# Editing a minibinder against a bacterial cytochrome c

Our target was a cytochrome c from Alteromonadaceae, with this sequence: MKSFTQSLAKCTLVAALLGASSITVAAEMSVKQAKSAVEFRQSIFQLLKSNIGPLGAMAKGRIPMNEAVIETNAIRMEQLSFMITDYFKADTRGTGVKSGSLDKIWEDQAGFAQKAQDLSTASAALLATVKAKDTANYKSAIGAVGKTCKACHDDYKAD

The site combined two helical stretches with the loop between them. Facing it was a three-helix minibinder of 68 residues, which began as: SEEDKKELEKLLAEVRELLKKLYKKNGGKDDEEEMQNAVSQHVNGHRRPGDIEAAKNMIQELKAKLAQ

Folding the sequences together gives this model.
């Protein structure tokens, strides 16, 4: 009786270790997926930064307005903003992979999606402004895009 | 011609340097990467000045802005 209970206890420990090993293998595969997801998210925001930066410099008067750059970058930012919610669908918080994103993204997906939509809307409005040659409104339309970036960062980005 | 291509390249290099000076004059001195990206997109876009006269006109505009 005591030998059988000691054997069961040892089997239980082995099963727990095998279970931990199975969890480790599954976590390794999940960690690879989470790393890829975080990289794609960072790439989207790096590309957004690369496209908004020159427009911000124009709006601040640091360099002259360049309508071709404004048009190209407005198109790019609208498309990148459509990608935001798709690339944030996977919740990576439980994987140990570090991210600059707050938990609020996954707790308030509707609010997060609205911020992405606001960026798409502002980018489309900037495109319409430059296509109409409405030069008086270039600065304010660029500023509206920048405000959508700040609003999303204030609510969903870690400091 | 090869002469025209070399002249255009020289003028575009001057445009880039004038844009960098203007960026710095107008308060942009703290972020080299941001400056290089803004200047590069301004000059190297698909719609860069396609001929010598367009590049010369841009140089005159930039010099005028720097003199302000």
């Amino acid at each position: 009786m005591k030998s059988f209970t000691q054997s069961l206890a040892k089997c239980t420990l082995v099963a727990a270790l095998l279970g931990a090993s199975s969890i480790t293998v599954a976590a390794e595969m999940s960690v690879k997926q989470a790393k890829s997801a975080v990289e794609f998210r960072q790439s989207i925001f790096q590309l957004l930064k690369s496209n908004i930066g020159p427009l911000g410099a124009m709006a601040k008067g640091r360099i002259p307005m360049n309508e071709a750059v404004i048009e190209t970058n407005a198109i790019r930012m609208e498309q990148l903003s459509f990608m935001i919610t798709d690339y944030f669908k996977a919740d990576t918080r439980g994987t140990g992979v570090k991210s600059g994103s707050l938990d609020k993204i996954w707790e308030d997906q509707a609010g997060f999606a609205q911020k992405a939509q606001d960026l798409s809307t502002a980018s489309a409005a900037l495109l319409a402004t430059v296509k109409a040659k409405d030069t008086a409104n270039y600065k304010s339309a660029i500023g509206a895009v920048g405000k959508t970036c700040k609003a999303c960062h204030d609510d969903y980005k870690a400091d | 011609s090869e002469e025209d291509k070399k002249e255009l390249e020289k003028l575009l290099a001057e445009v880039r340097e004038l844009l960098k000076k203007l960026y710095k004059k107008n308060g942009g001195k703290d972020d080299e990467e941001e400056m290089q990206n803004a200047v590069s997109q301004h000059v190297n876009g698909h719609r860069r000045p396609g001929d010598i006269e367009a590049a010369k006109n841009m140089i005159q505009e930039l010099k005028a802005k720097l003199a302000q």

At the outset, the binder's second helix met target S50, P54, A68 and N73, while all three of its helices touched the target loop, G61 to N66. Every structure and outcome here was computed, with no experiment behind it. Each mutant was built on the best design so far, which we'll call the baseline, and compared with it.

## 1. L22Y

We begin in the binder's first helix, where L22 rested against target P64. What L22Y produced was tighter predicted binding, and it was carried forward.

The tyrosine reached target R62, I63 and P64, probably because a broad ring could cover more of the loop. Nearby, binder G27 gained a backbone hydrogen bond to target R62, though binder Y23 and N26 gave up some contacts.

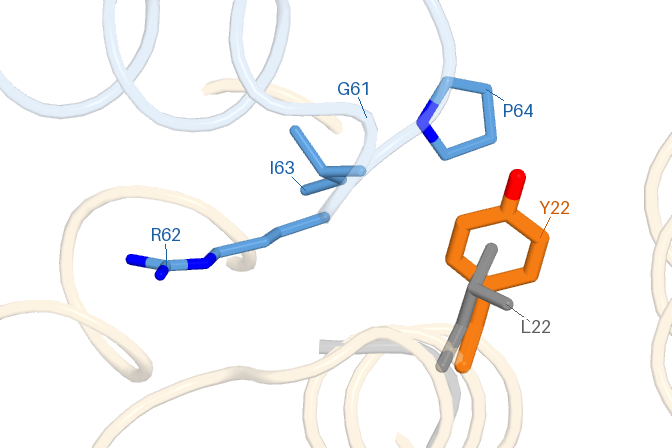
L22Y, with the old side chain gray, the new one orange, and target G61, R62, I63 and P64 blue. Only one of the repeated predictions is pictured each time, with dashes for its possible hydrogen bonds; some don't hold up in repeat predictions, and the text doesn't count them.

## 2. E61Y/K65Q

In the binder's third helix, neither E61 nor K65 now touched the target consistently. With E61Y/K65Q, predicted recognition improved greatly, and both edits joined the baseline.

Binder Y61 and M58 settled against target P64, and binder H42 gained a hydrogen bond to target N66. The new glutamine made no lasting contact. Aromatic rings pack well against proline, a plausible explanation, although neither edit was tested alone.

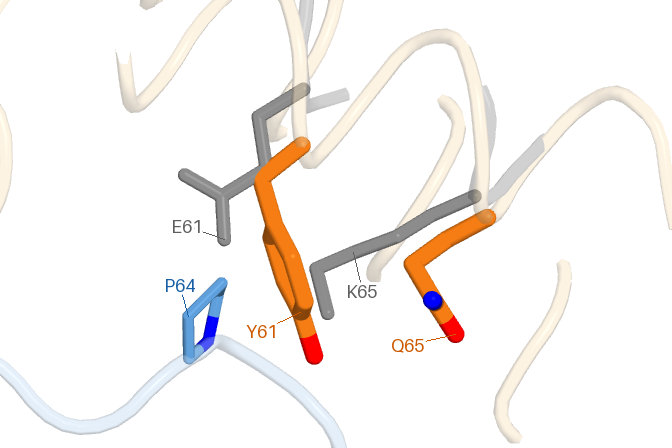
E61Y/K65Q beside target P64.

## 3. G27Q/Q41V

Binder G27, in a loop, only grazed target R62. Binder Q41, in the second helix, hydrogen-bonded to target S50 and N73 and lay against P54. Introduced into the baseline, G27Q/Q41V produced a large loss in predicted binding.

Valine touched target P54 and V69 but could not supply those hydrogen bonds, and binder N37 lost its bond to the target S50 backbone. That probably mattered, though replacing a flexible glycine with a glutamine that found no steady partner may also have hurt.

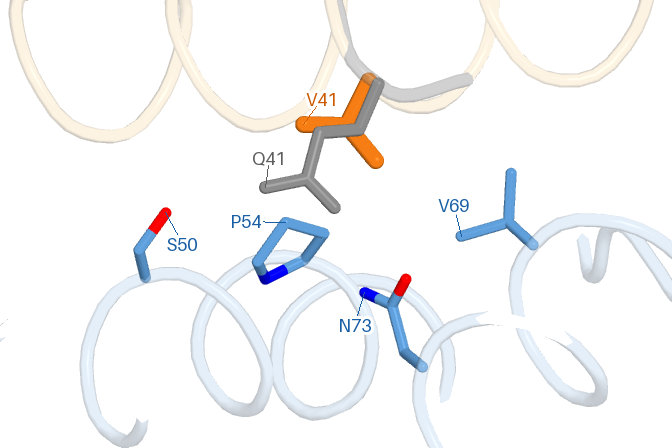
Q41V among target S50, P54, V69 and N73.

## 4. Y61I/L62I

Binder Y61 and L62 both leaned on target P64. What Y61I/L62I produced was much weaker modelled binding.

Neither isoleucine kept a steady hold on the target, and binder H42 lost a hydrogen bond to target N66. Despite a few new contacts elsewhere, these side chains, branched close to the backbone, apparently covered the proline poorly.

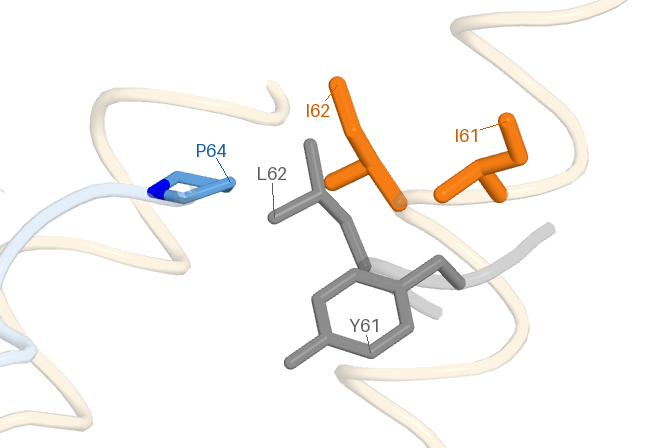
Y61I/L62I beside target P64.

## 5. Y23I/H42Y

Binder Y23 touched target R62 and I63. Binder H42 nestled against target I63, P64 and N66, hydrogen-bonding to the last two. With Y23I/H42Y, predicted recognition deteriorated sharply.

The binder could not be placed reliably, so we have no new contacts to inspect. Tyrosine may have been too long for histidine's bonding geometry, and isoleucine also removed a ring from beside the loop.

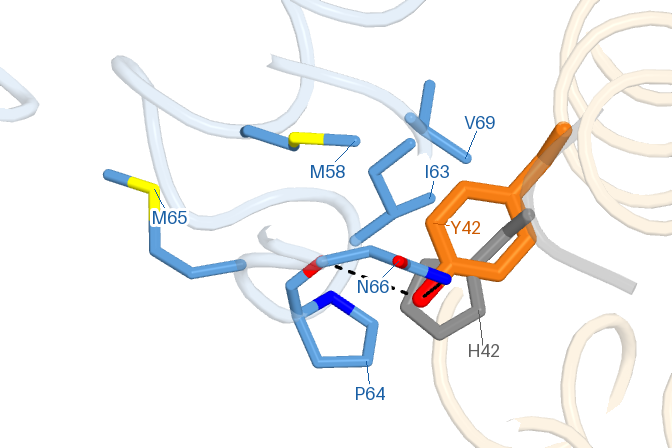
H42Y with target M58, I63, P64, M65, N66 and V69.

## 6. G45F/M58Q

Binder G45, in the second helix, brushed target N66, A68 and V69, while binder M58, in the third, met target P64. Introduced together, G45F/M58Q produced a steep drop in predicted binding.

No dependable complex emerged. Phenylalanine may have crowded a close approach between helices, and glutamine may have weakened the nonpolar surroundings of the proline.

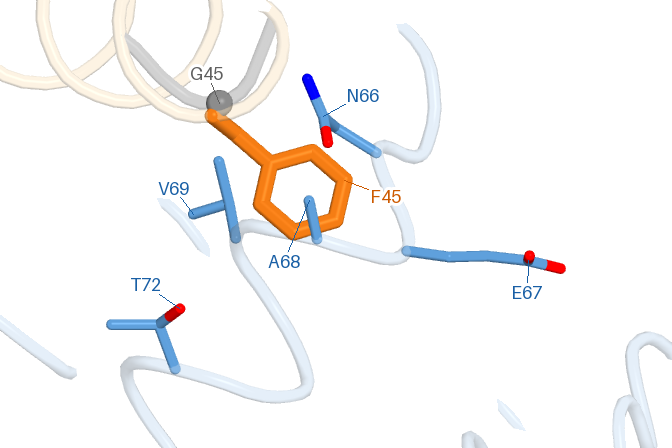
G45F overlaid on the baseline pose, near target N66, E67, A68, V69 and T72.

## 7. L19V/Y61N

Binder L19 and Y61 approached target P64 from the first and third helices. What L19V/Y61N produced was far weaker computed binding.

The binder's position became uncertain. Both replacements were smaller, and one was strongly polar, so either could have left the proline less well enclosed.

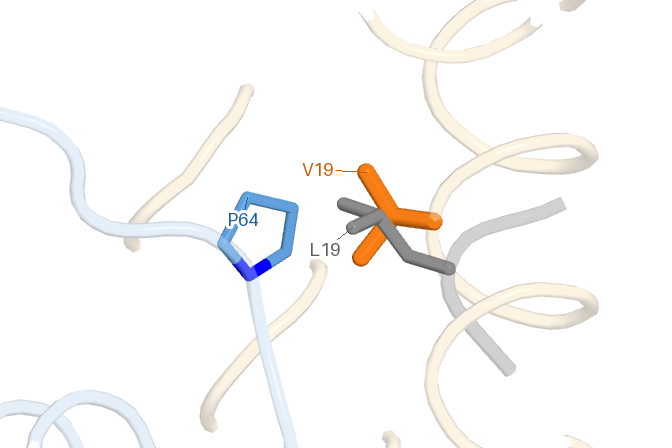
L19V beside target P64.

## 8. N37E/R48L

Along the second helix, binder N37 hydrogen-bonded to the backbone of target S50. Binder R48 bonded to target T72, while sitting near the like charge of target R76. With N37E/R48L, recognition was predicted to deteriorate greatly.

There was no trustworthy arrangement to read. Glutamate cannot normally donate a hydrogen bond as asparagine does, and leucine's side chain forms none, so lost bonds perhaps outweighed any relief from repulsion.

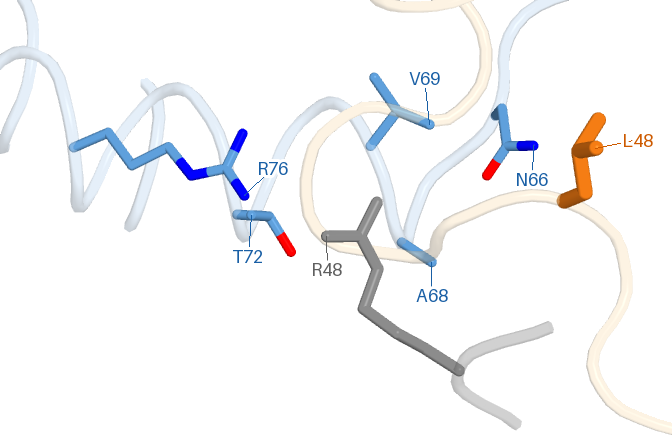
R48L overlaid on the baseline pose, near target A68, T72 and R76.

## 9. Y22Q/Y23W

These neighbouring binder tyrosines both lay against target R62 and I63, and Y22 also reached target P64. Introduced into the baseline, Y22Q/Y23W produced a large loss in modelled binding.

The complex was too uncertain to interpret. Losing the ring at binder position 22 was a plausible cause, but this mutant could not separate the two edits.

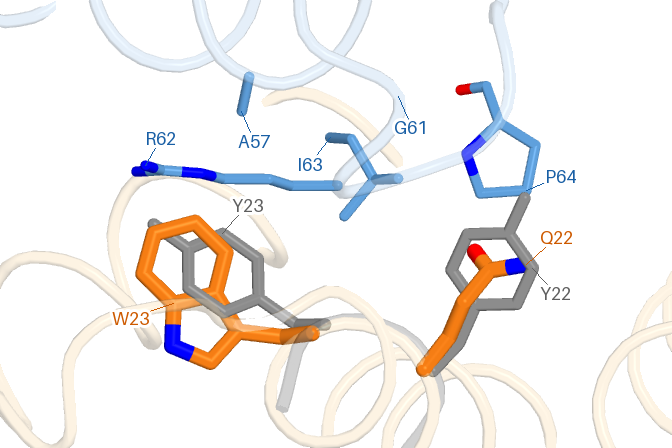
Y22Q/Y23W overlaid on the baseline pose, near target A57, R62, I63 and P64.

## 10. A38F/Y61F

Binder A38, in the second helix, sat against target P54, and binder Y61 against target P64. What A38F/Y61F produced was much weaker predicted binding.

No reliable placement was found. A ring may have overfilled alanine's small space, though we cannot exclude a cost from removing the tyrosine hydroxyl.

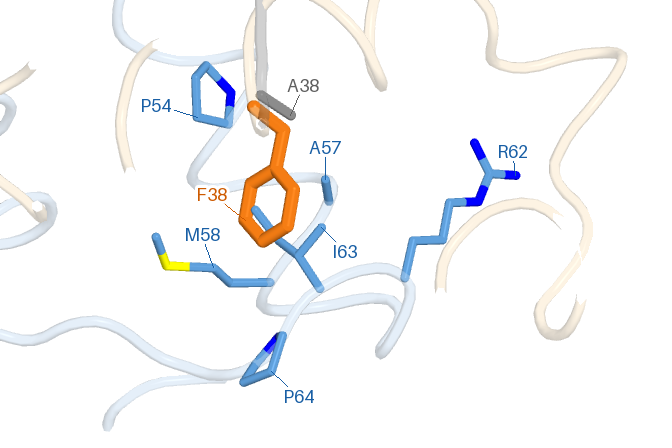
A38F overlaid on the baseline pose, near target P54, A57, M58 and I63.

## 11. P49V

Binder P49, in the second helix, had no persistent contact with the target. With P49V alone, predicted recognition deteriorated severely.

The binding arrangement became doubtful, and the contacts did not explain why. Proline restricts the backbone, so an indirect effect on the binder's shape was possible.

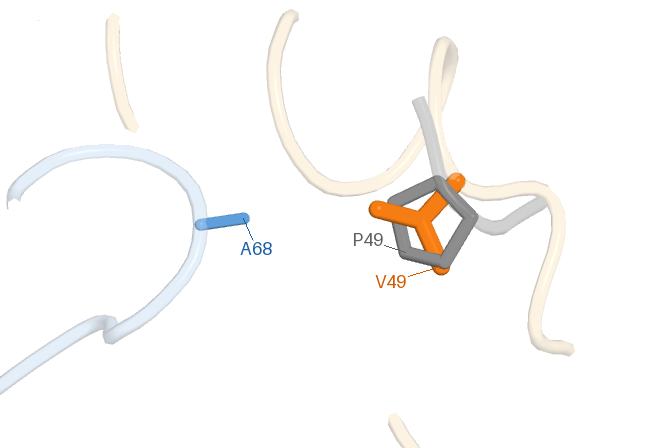
P49V overlaid on the baseline pose, beside target A68.

## 12. N26S/G45V

Binder N26, in the first helix, skimmed target G61 and R62, while binder G45 lightly met target N66, A68 and V69. Introduced into the baseline, N26S/G45V produced a loss in predicted binding.

Serine contacted target R62, valine met target A68 and V69, and binder E34 gained a salt bridge to target K60. But binder Y23 and H42 lost some of their loop contacts, suggesting a shift that cost more than it gained.

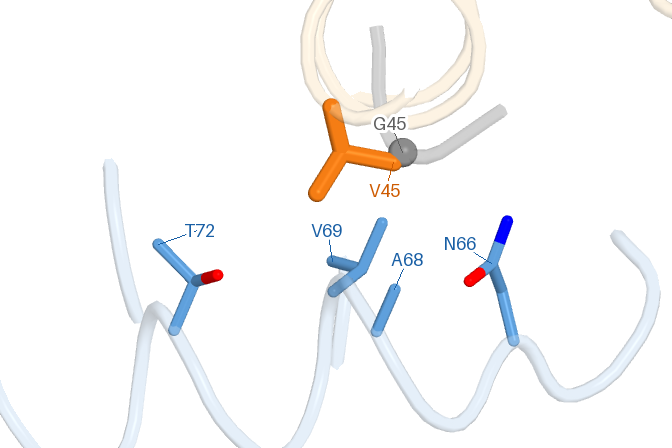
G45V among target N66, A68, V69 and T72.

## 13. Y23W/P49V

Here two edits we have already seen came together. In the baseline, binder Y23 touched target R62 and I63, and binder P49 had no steady partner. What Y23W/P49V produced was tighter predicted binding, and this became the baseline.

Tryptophan lay against target A57 and R62, valine just grazed target A68, and binder R48 gained a hydrogen bond to that alanine's backbone. Remember that P49V alone had fared far worse, so tryptophan helped when valine was present, perhaps by bridging the target's helix and loop. Whether it would help alone remained unknown, and the contacts did not fully explain the reversal.

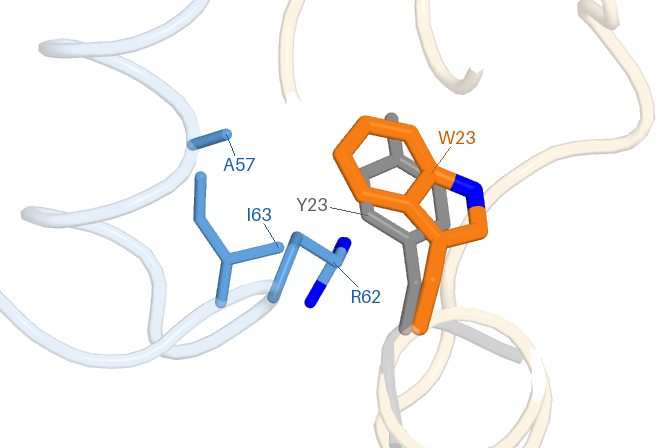
Y23W with target A57, R62 and I63.

## 14. Q41F/V49I

Binder Q41 still touched target P54 and bonded to S50 and N73, while binder V49 brushed target A68. With Q41F/V49I, modelled recognition deteriorated.

Phenylalanine spread across target S50, N51, P54, V69 and N73, and isoleucine pressed on target A68. Notice that packing grew while glutamine's hydrogen bonds vanished. As with the earlier Q41V, this patch seemed to prefer a polar partner.

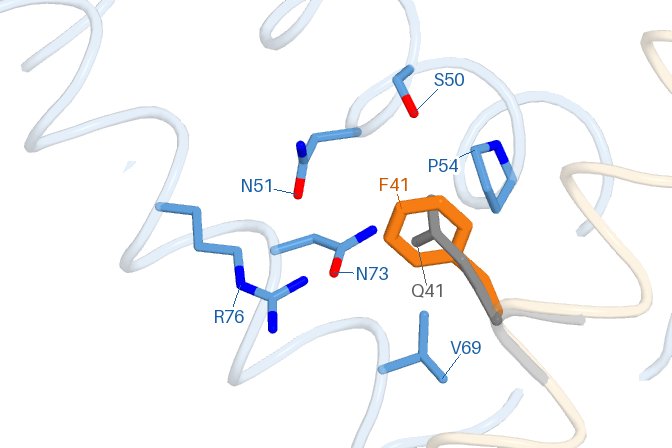
Q41F among target S50, N51, P54, V69, N73 and R76.

## 15. L19Y/L62F

Binder L19 and L62 both flanked target P64. Introduced into the baseline, L19Y/L62F produced a large loss in computed binding.

No convincing complex was obtained. With two tyrosines already around the proline, further rings may have crowded the interface or the binder's own core.

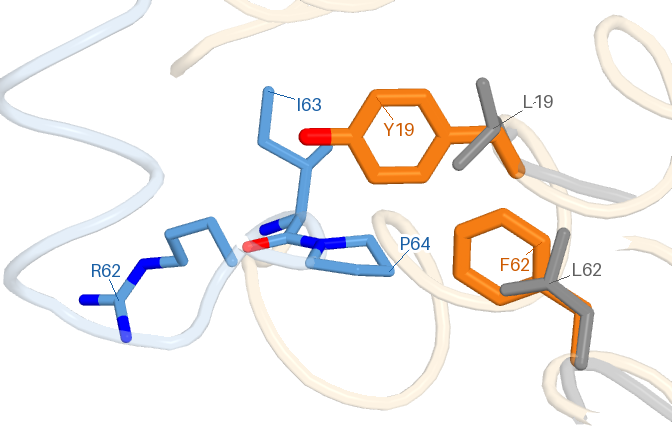
L19Y/L62F overlaid on the baseline pose, near target R62, I63 and P64.

## 16. A38G/Q41L

Binder A38 and Q41 shared target P54, with the glutamine also bonding to target S50 and N73. What A38G/Q41L produced was far weaker predicted binding.

The binder found no well-defined position. Leucine lacks glutamine's hydrogen-bonding groups, while glycine removes a methyl group and tends to loosen helices, so either could have contributed.

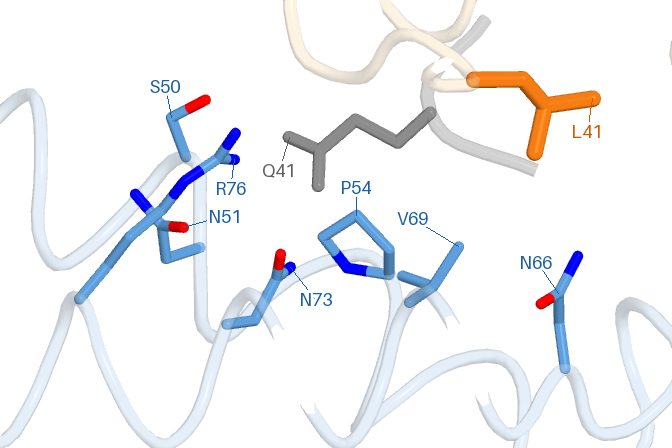
Q41L overlaid on the baseline pose, near target S50, P54, V69 and N73.

## What this target wants from a binder

The best design was mutant 13, carrying L22Y/Y23W/P49V/E61Y/K65Q. It had a confidently modelled interface and was predicted to bind far better than the starting design.

Its sequence was: SEEDKKELEKLLAEVRELLKKYWKKNGGKDDEEEMQNAVSQHVNGHRRVGDIEAAKNMIQYLKAQLAQ

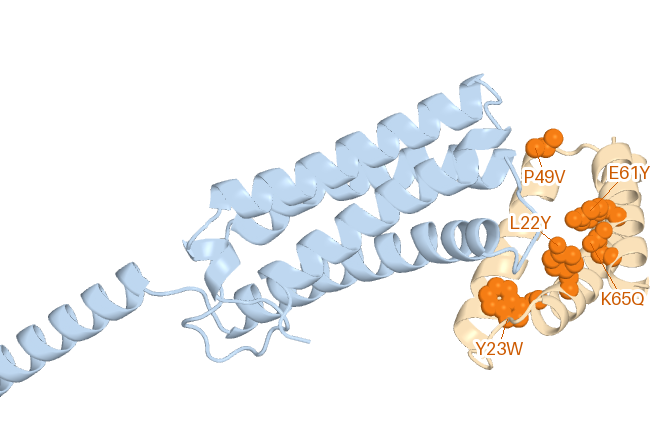
The final complex, with the target pale blue, the binder pale orange, and side chains changed from the start as orange spheres.

So what should we take away? The predictions favored enclosing target P64 with aromatic residues at binder positions 22 and 61, supported by nonpolar L19, M58 and L62. Binder W23 extended that cover to target A57 and R62, a benefit seen only alongside binder V49.

Along the binder's second helix, they favored hydrogen bonding: N37 to target S50, Q41 to target S50 and N73, H42 to target P64 and N66, and R48 to target A68 and T72. Among these, binder A38 and G45 stayed small.

They disfavored swapping those polar groups for hydrophobic ones, enlarging the small residues, stripping or crowding the enclosure around the proline, and making P49V alone. Most of these lessons came from paired edits, so the preference at any one position remained an inference.